The target is Ragulator complex protein LAMTOR5: MESVLEKHLDDTMKSPGVMGVLCTDSHGLNLGSRGTLTEKHAGVVSVLAAQATQLSPDPMDVPVVCLESDNGNILIMKHSDITVAMHKVSS

The starting nanobody, numbered sequentially along its chain, is: EVQLQASGGGLVQAGGSLRLSCAASRSTFEILLMGWYRQAPGKQRELVASILEGGFTAYPDSVKGRFAISRDNAENTVYLQMNSLKPEDTAVYYCNTIDEVGRQFWGQGTQVTVSS

The two are predicted to dock like this:
């Protein structure tokens, strides 16, 4: 596990309202996670991001999947060769 | 909503450097992603660099190792350090943001011209 990846996971958890963060590769392999998002979510997160890309009318746009619930939002996006998911609450 | 003001473009000789900056106005929602895209005449807009609020960065191979993106979350400002510039880097450079609720905003762009 890369030390740079671990630092970014930790730094993401310091952002206001972030309760969880998860990174996967393009194949859904868990690269690391913190908080409310765990390796169990890696496959689903990767698939959601990949399918959302197919819906974009502009292939250069990278869509953000936002899942709203009573427990906050889960934000999912492809970022380079990884997929990042964050669980954020706002007050 | 969020207004983006980009600066730092100009004319530079091949092999030179430029630093772009882009300040985002205050918004109700935190900014999740800040990035830079570029568009040369007759070509599609392409990603140059992006950075998430946790520091995750992304670059295409064409600029990797030459360009560096950074952000100042307190100032809502993103920077692009461009080194070893080539004529093929000539384009209008646009900054963008995506906030924590998925809304995307674009700046007006700044021209970068690299002469041989």
């Amino acid at each position: 596990m890369e030390s740079v990846l671990e630092k970014h996971l930790d730094d993401t958890m310091k952002s206001p309202g972030v309760m969880g963060v998860l990174c996967t590769d393009s194949h859904g392999l868990n690269l690391g996670s913190r908080g409310t998002l765990t390796e169990k979510h890696a496959g689903v997160v990767s698939v959601l991001a990949a399918q959302a890309t197919q819906l974009s009318p502009d292939p250069m746009d990278v869509p953000v999947v936002c899942l709203e619930s009573d427990n906050g939002n889960i934000l999912i996006m492809k970022h380079s060769d990884i997929t990042v998911a964050m669980h954020k609450v706002s007050s | 909503e969020v207004q983006l003001q980009a600066s730092g473009g100009g004319l530079v000789q091949a092999g030179g450097s430029l630093r772009l900056s882009c300040a985002a106005s205050r918004s109700t929602f935190e900014i999740l992603l800040m990035g830079w895209y570029r568009q040369a005449p007759g070509k599609q807009r392409e990603l140059v660099a992006s950075i998430l609020e946790g520091g995750f960065t992304a670059y295409p191979d064409s600029v990797k190792g030459r360009f560096a993106i950074s952000r100042d979350n307190a100032e809502n400002t993103v920077y692009l350090q461009m080194n070893s510039l080539k004529p093929e880097d000539t384009a209008v450079y646009y900054c963008n943001t995506i906030d924590e609720v998925g809304r995307q905003f674009w700046g007006q762009g700044t021209q970068v011209t690299v002469s041989s």

Every structure and binding outcome here comes from computation, and none from experiment.

In this model, F29->H + E30->D + F56->W + D99->N appears to leave the binder better at binding the target. In CDR2, F56 lies against target L5, H8, L9, C23 and I82; the larger indole trades L5 for V84 and adds a hydrogen bond to target T12. In CDR1, D30 forms a salt bridge with target K88, which E30 only grazes. Binder positions 29 and 99 make no steady contact before or after. No single edit can take the credit, and all four go forward as the template, the best design so far.

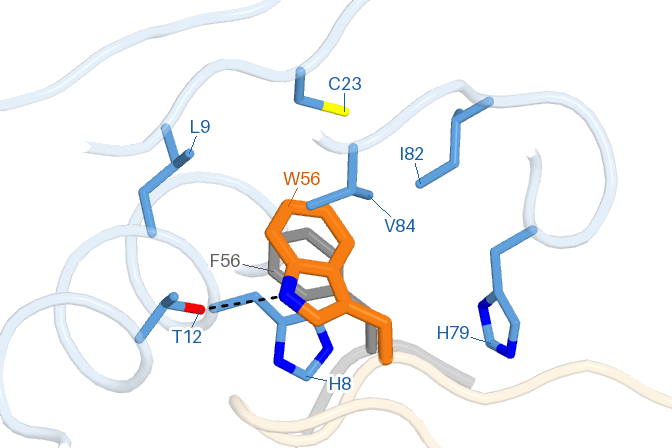
F56->W beside target H8, L9, T12, C23, I82 and V84, with the old side chain gray, the new one orange and target residues blue. Each close-up shows one of several predicted models, with close polar atoms joined by dashes; the text counts only contacts that most of the models share.

Following E53->S + G54->A + W56->F + E100->M, the target is expected to be bound far worse than by the template. No reliable pose emerges, so only the old contacts can guide us. Binder E53 in CDR2 and E100 in CDR3 both pair with target K88, and removing both charges could be costly, though the other two edits may matter as much.

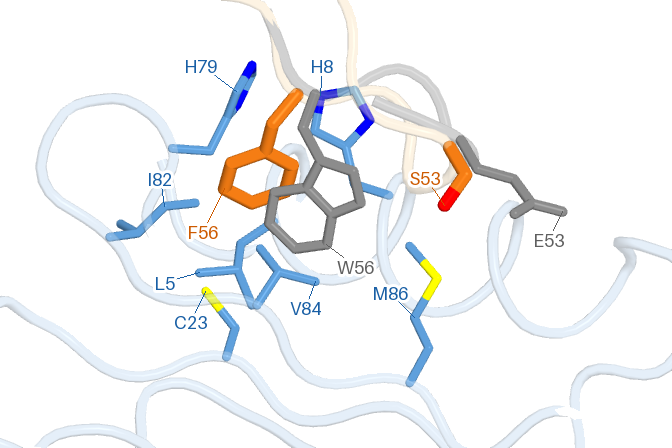
W56->F and E53->S, laid onto the earlier pose, with target H8, C23, V84 and M86.

The modelled interface after E53->D is plausibly as stable as before. The shorter acid keeps the hydrogen bond to target S15 but gives up the K88 salt bridge and the packing against S15 and M86. Binder L32 also loses target M86, while W56 gains target L5. That salt bridge seems dispensable, and the template stays.

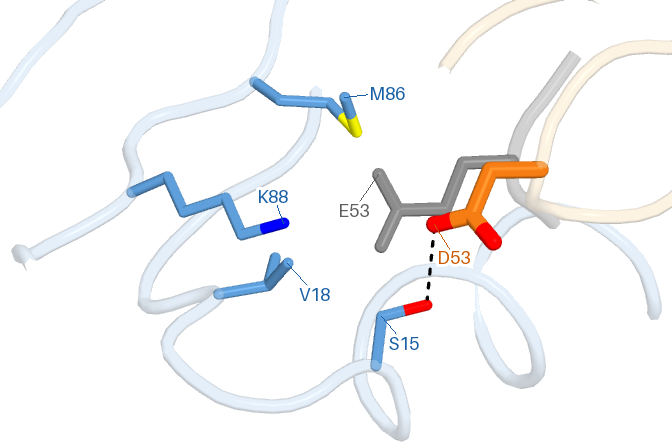
E53->D with target S15, V18, M86 and K88.

Against the template, the D30->E + S50->G + T57->V + G102->I variant loses heavily on predicted affinity and cannot be placed with confidence. In the template, D30 pairs with target K88 and S50 hydrogen-bonds to target H79, whereas T57 and G102 only brush the surface. The first two edits threaten polar contacts, but replacing a CDR3 glycine could also strain that loop.

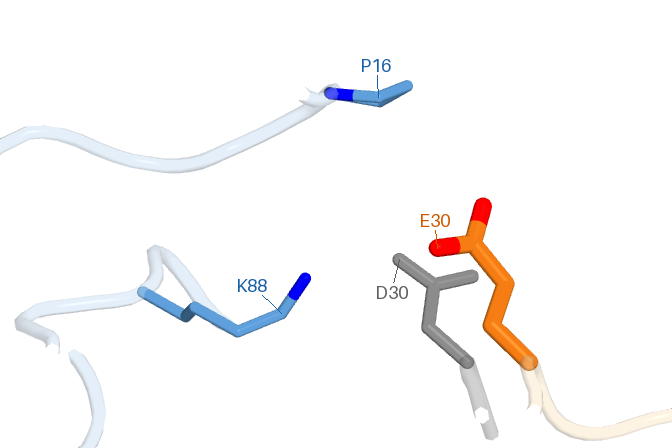
D30->E near target P16 and K88.

T57->E seems binding-neutral in the prediction. This CDR2 threonine skims target H79 and S80, and the glutamate skims only H79, so the new charge finds no partner. Binder L33 picks up target M77, but the edit is not kept.

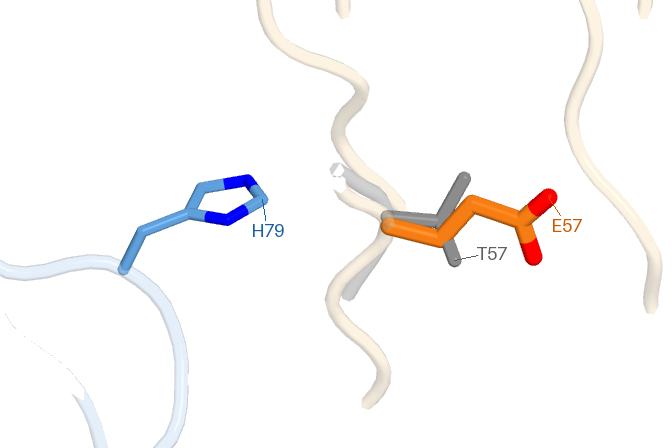
T57->E next to target H79.

With G54->Q, binding drops sharply, per the model, and no trustworthy pose remains. Binder G54 hydrogen-bonds through its backbone to target H8. In this template's pose, a side chain may crowd the target helix or disfavor the CDR2 backbone shape that makes the bond.

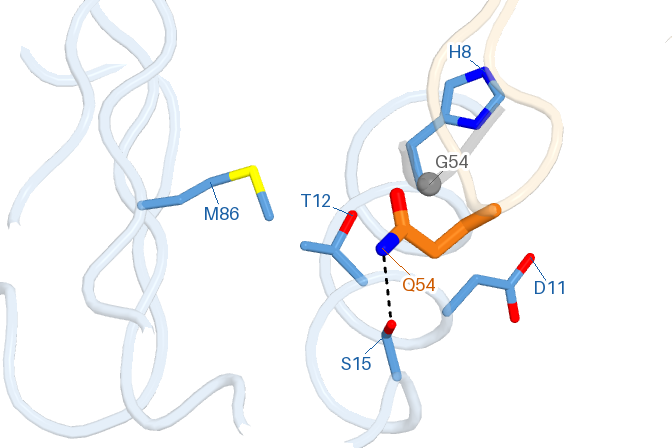
G54->Q with target H8, D11, T12 and S15.

In this model, L52->A + G55->F + W56->K + I98->T appears to leave the binder far worse at binding, with no dependable pose. Binder L52 normally covers target M77, H79 and V84, and W56 fills the largely nonpolar patch beside them. Trimming one and charging the other would plausibly undo that burial, although the edits at lightly touching G55 and I98 cannot be excluded.

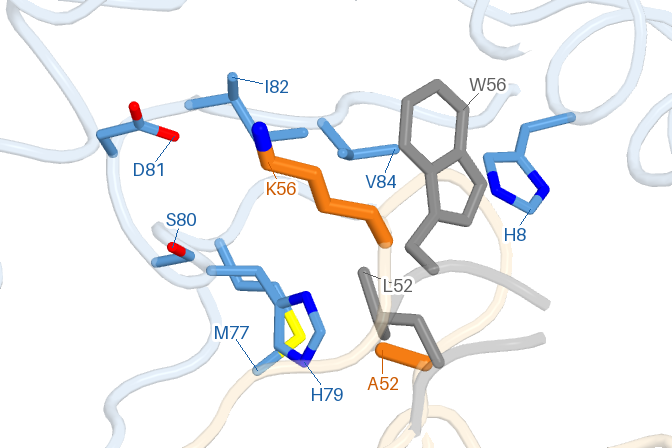
W56->K and L52->A, laid onto the earlier pose, with target H8, M77, H79, I82 and V84.

Following G54->Y, the target is predicted to be bound far more weakly than by the template. Again the binder has no convincing placement. Two quite different side chains now give the same result, which suggests that this pose, with its backbone bond to target H8, depends on glycine's small size or flexibility.

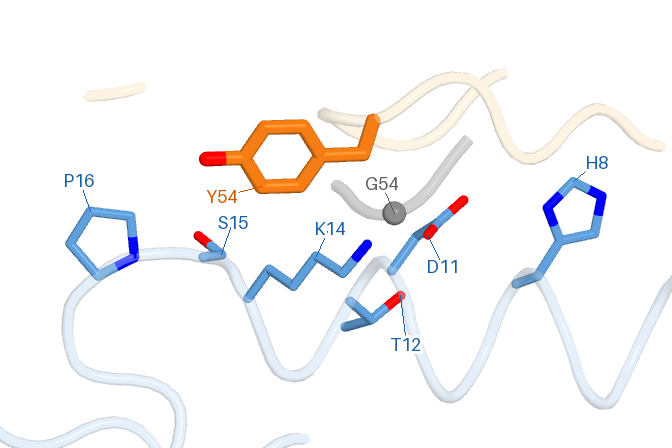
G54->Y with target H8, D11, T12, K14 and S15.

The computed interface after D30->E + E53->D is plausibly less stable. Both positions lose their salt bridges to target K88: E30 hardly reaches it, and D53 retains only the bond to target S15. Binder L33 gains target M77 without making up the difference. Since E53->D alone is neutral, the cost probably comes from D30->E or from losing both bridges at once.

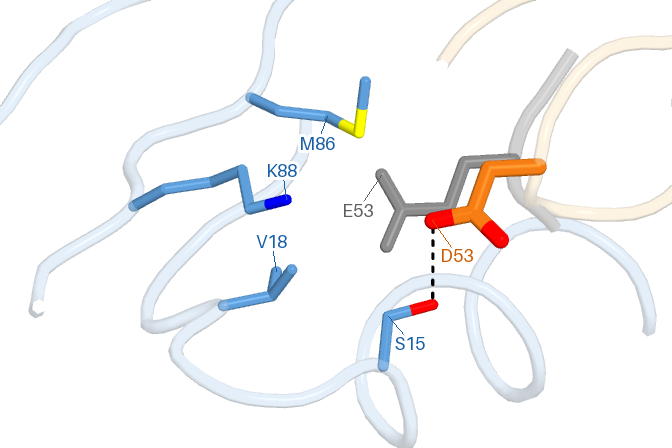
E53->D among target S15, V18, M86 and K88.

Against the template, the I51->F variant roughly ties on predicted affinity. Either side chain at this CDR2 position makes only glancing contact with target H79. Elsewhere, binder L33 and W56 gain packing on target M77 and L5 respectively, while D30 loses its salt bridge. These changes may cancel, and the template is unchanged.

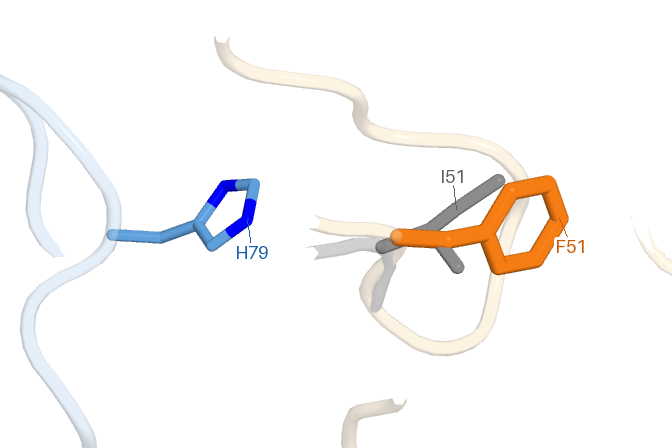
I51->F next to target H79.

S50->N looks neutral for predicted binding. The CDR2 serine's hydrogen bond to target H79 disappears, the pose shifts, and the asparagine ends up just touching target L48 and L67. Binder A58 also leaves target H79. The contacts do not explain why this costs so little, and the edit is not carried forward.

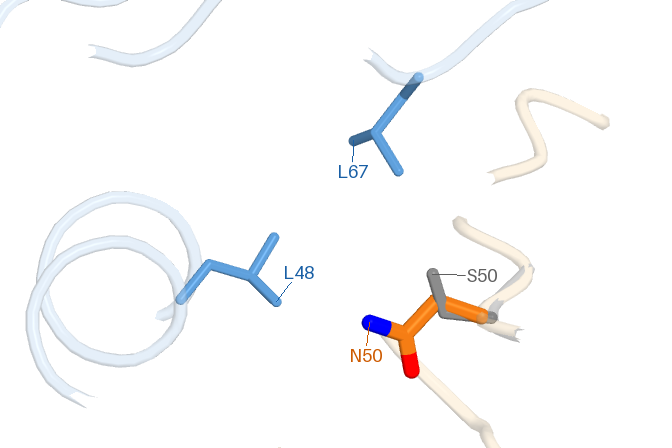
S50->N with target L48 and L67, the old binder laid onto the new pose.

With W56->F + A58->Q + I98->V + E100->I, binding falls steeply, per the model, leaving no reliable pose. These edits remove the indole that bonds to target T12 and an acid that pairs with target K88. They also put a long polar side chain where binder A58 sits against target H79 and S80. Any of these could contribute.

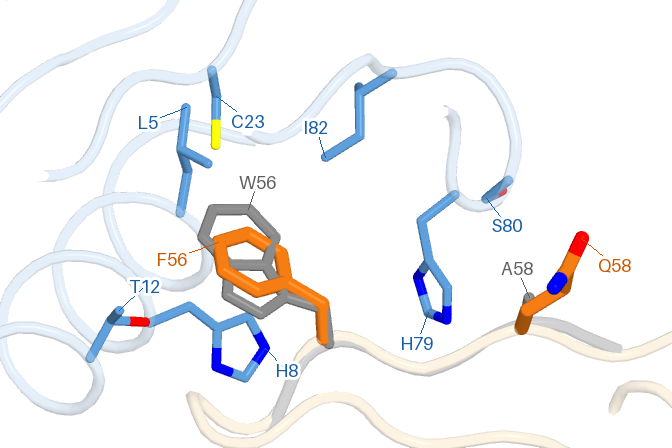
W56->F and A58->Q with target H8, T12, C23, H79 and S80.

In this model, L33->I + S50->G appears to make the binder much worse at binding, and its placement becomes uncertain. L33 in CDR1 only grazes target M77 and H79, while S50 bonds to the latter. S50->G has now appeared in two large losses, yet S50->N gives up the same bond harmlessly. Glycine's flexibility or the new branching at position 33 may matter more than the bond itself.

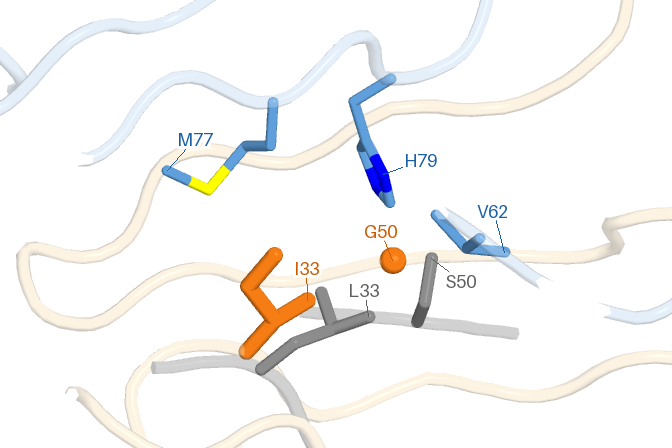
L33->I and S50->G with target V62, M77 and H79.

Following L32->I + A58->I, the target is expected to be bound better than by the template. In CDR1, I32 keeps target M77 and M86 and exchanges V64 for L75 and K88. In CDR2, I58 keeps target H79 and reaches I82 instead of S80, a better match for an aliphatic side chain. The pose shifts: binder L52 loses its packing, while L33 and framework L47 settle on target H79, and framework Y37 meets target V62. The gain may come from this broader reseating, and the pair enters the template together.

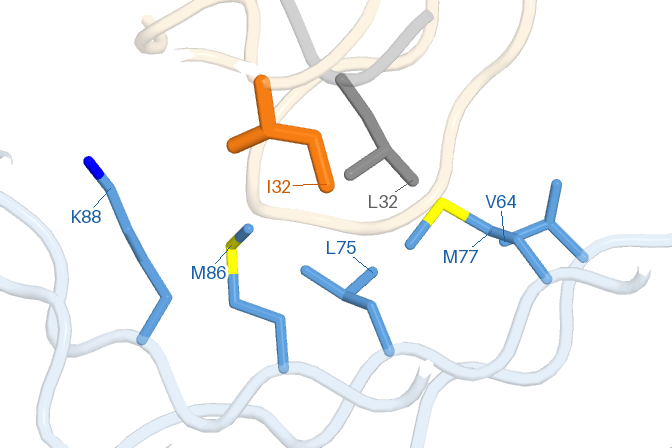
L32->I with target V64, L75, M77, M86 and K88.

The modelled interface after I32->N + G55->E is plausibly far less stable than the new template's, and no credible pose is found. Asparagine puts a polar amide where I32 covers target L75, M77 and M86, a surface offering little to replace its bonds to water. Swapping binder G55 for an acid near target H8 may add to the damage.

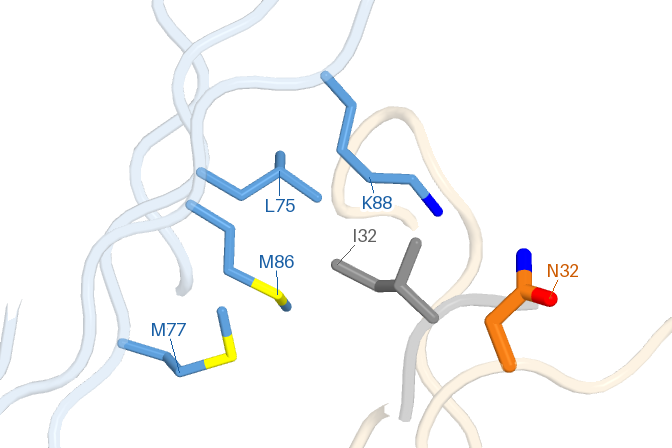
I32->N with target L75, M77, M86 and K88.

Against the template, the D30->E + W56->F variant loses on predicted affinity. E30 keeps the salt bridge to target K88 but no longer packs against it. F56 holds target L5, H8 and C23 but lacks the indole's reach to L9 and V84. Binder I58 also loses target I82, and framework W106 loses target V62. Thinner packing is the likely cause, though the edits cannot be separated.

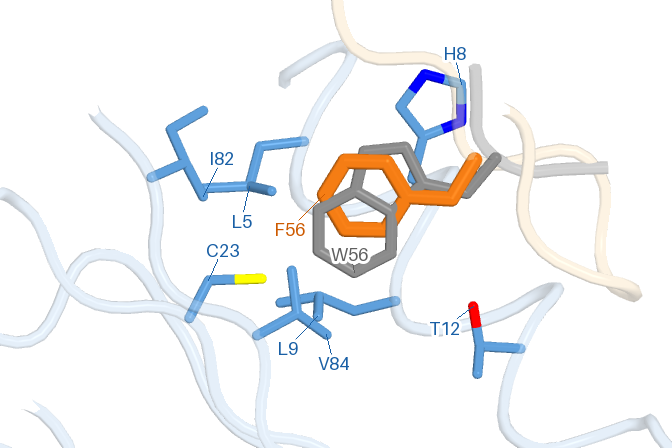
W56->F with target L5, H8, L9, C23 and V84.

E53->D + W56->F + I58->L + V101->L seems to hurt predicted binding. F56 again misses target L9 and V84, and binder W106 again leaves target V62. D53 stays on target S15 but drops the K88 salt bridge, as binder E100 gains one. L58 and L101 keep their predecessors' contacts. The repeated pattern points toward the smaller ring, without isolating it.

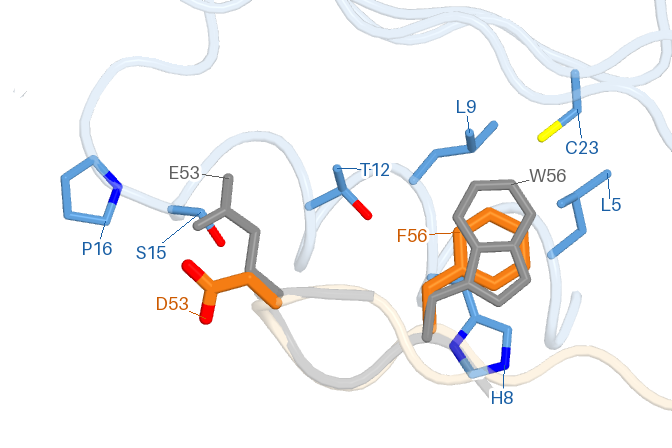
W56->F and E53->D with target L5, H8, L9, S15 and C23.

With G54->Q + N99->S, binding holds steady, per the model. In this template, G54 bonds through its backbone to target S15 rather than H8, and the glutamine lies along D11, T12 and S15. The shifted pose may have made room for an edit that earlier cost so much, although N99->S, just touching target L75, could contribute. Binder E53 loses target S15 and K88, Q104 loses target V64, and E100 gains a bridge to target K88. With no net gain, the template stays.

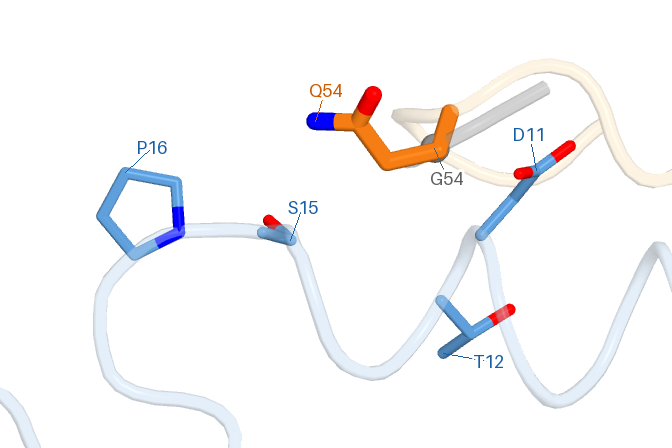
G54->Q with target D11, T12, S15 and P16.

The predicted interface after E53->T is plausibly more stable. Threonine gives up the salt bridge to target K88 but keeps the packing on S15, hydrogen-bonds to it and also packs against M86. Binder E100 now pairs with target K88, while I32 loses touch with that lysine. A hydroxyl and a methyl seem well suited to a spot between serine and methionine, and this lone edit is kept.

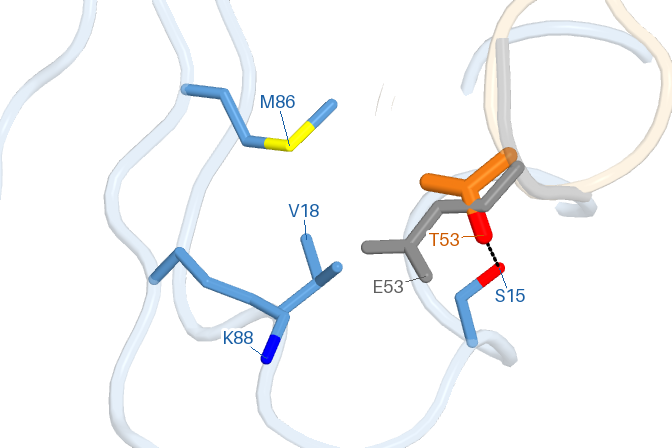
E53->T with target S15, V18, M86 and K88.

The best design overall carries F29->H + E30->D + L32->I + E53->T + F56->W + A58->I + D99->N and is predicted to bind far better than the start: EVQLQASGGGLVQAGGSLRLSCAASRSTHDIILMGWYRQAPGKQRELVASILTGGWTIYPDSVKGRFAISRDNAENTVYLQMNSLKPEDTAVYYCNTINEVGRQFWGQGTQVTVSS

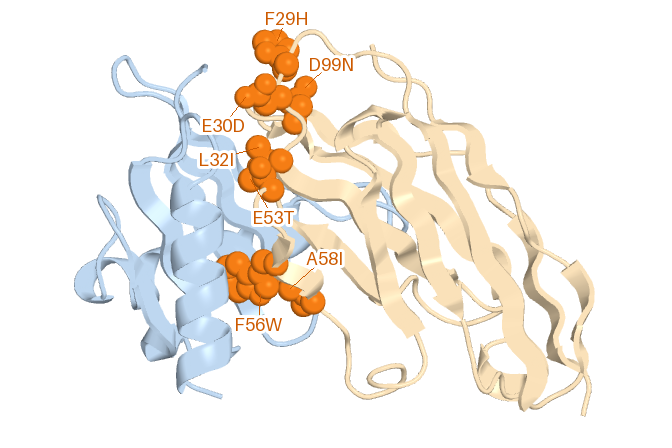
The final complex, with the target pale blue, the binder pale orange and side chains that differ from the start as orange spheres.

For this target, the predictions favor broad nonpolar packing with a few polar contacts around it. They prefer tryptophan at binder position 56, against target L5, H8, L9, C23 and V84. Isoleucines, introduced only as a pair, suit position 32, over target L75, M77 and M86, and position 58, against target H79 and I82. Position 53 does best with threonine between target S15 and M86, leaving binder D30 and E100 to pair with target K88. Binder L33, L47 and S50 hold target H79, while framework Y37, Q39 and W106 and CDR3 I98 and Q104 extend the interface across target M60, V62 and V64.

The predictions argue against a smaller or charged residue at binder position 56, a polar one at 32, a longer acid at 30 and glycine at 50, though each of those warnings rests on combined edits. Glycine is the safest choice at 54, where tolerance of a side chain seems to depend on the pose, and probably at 55. The edits tried alone at the marginal positions 51 and 57 bring no predicted benefit.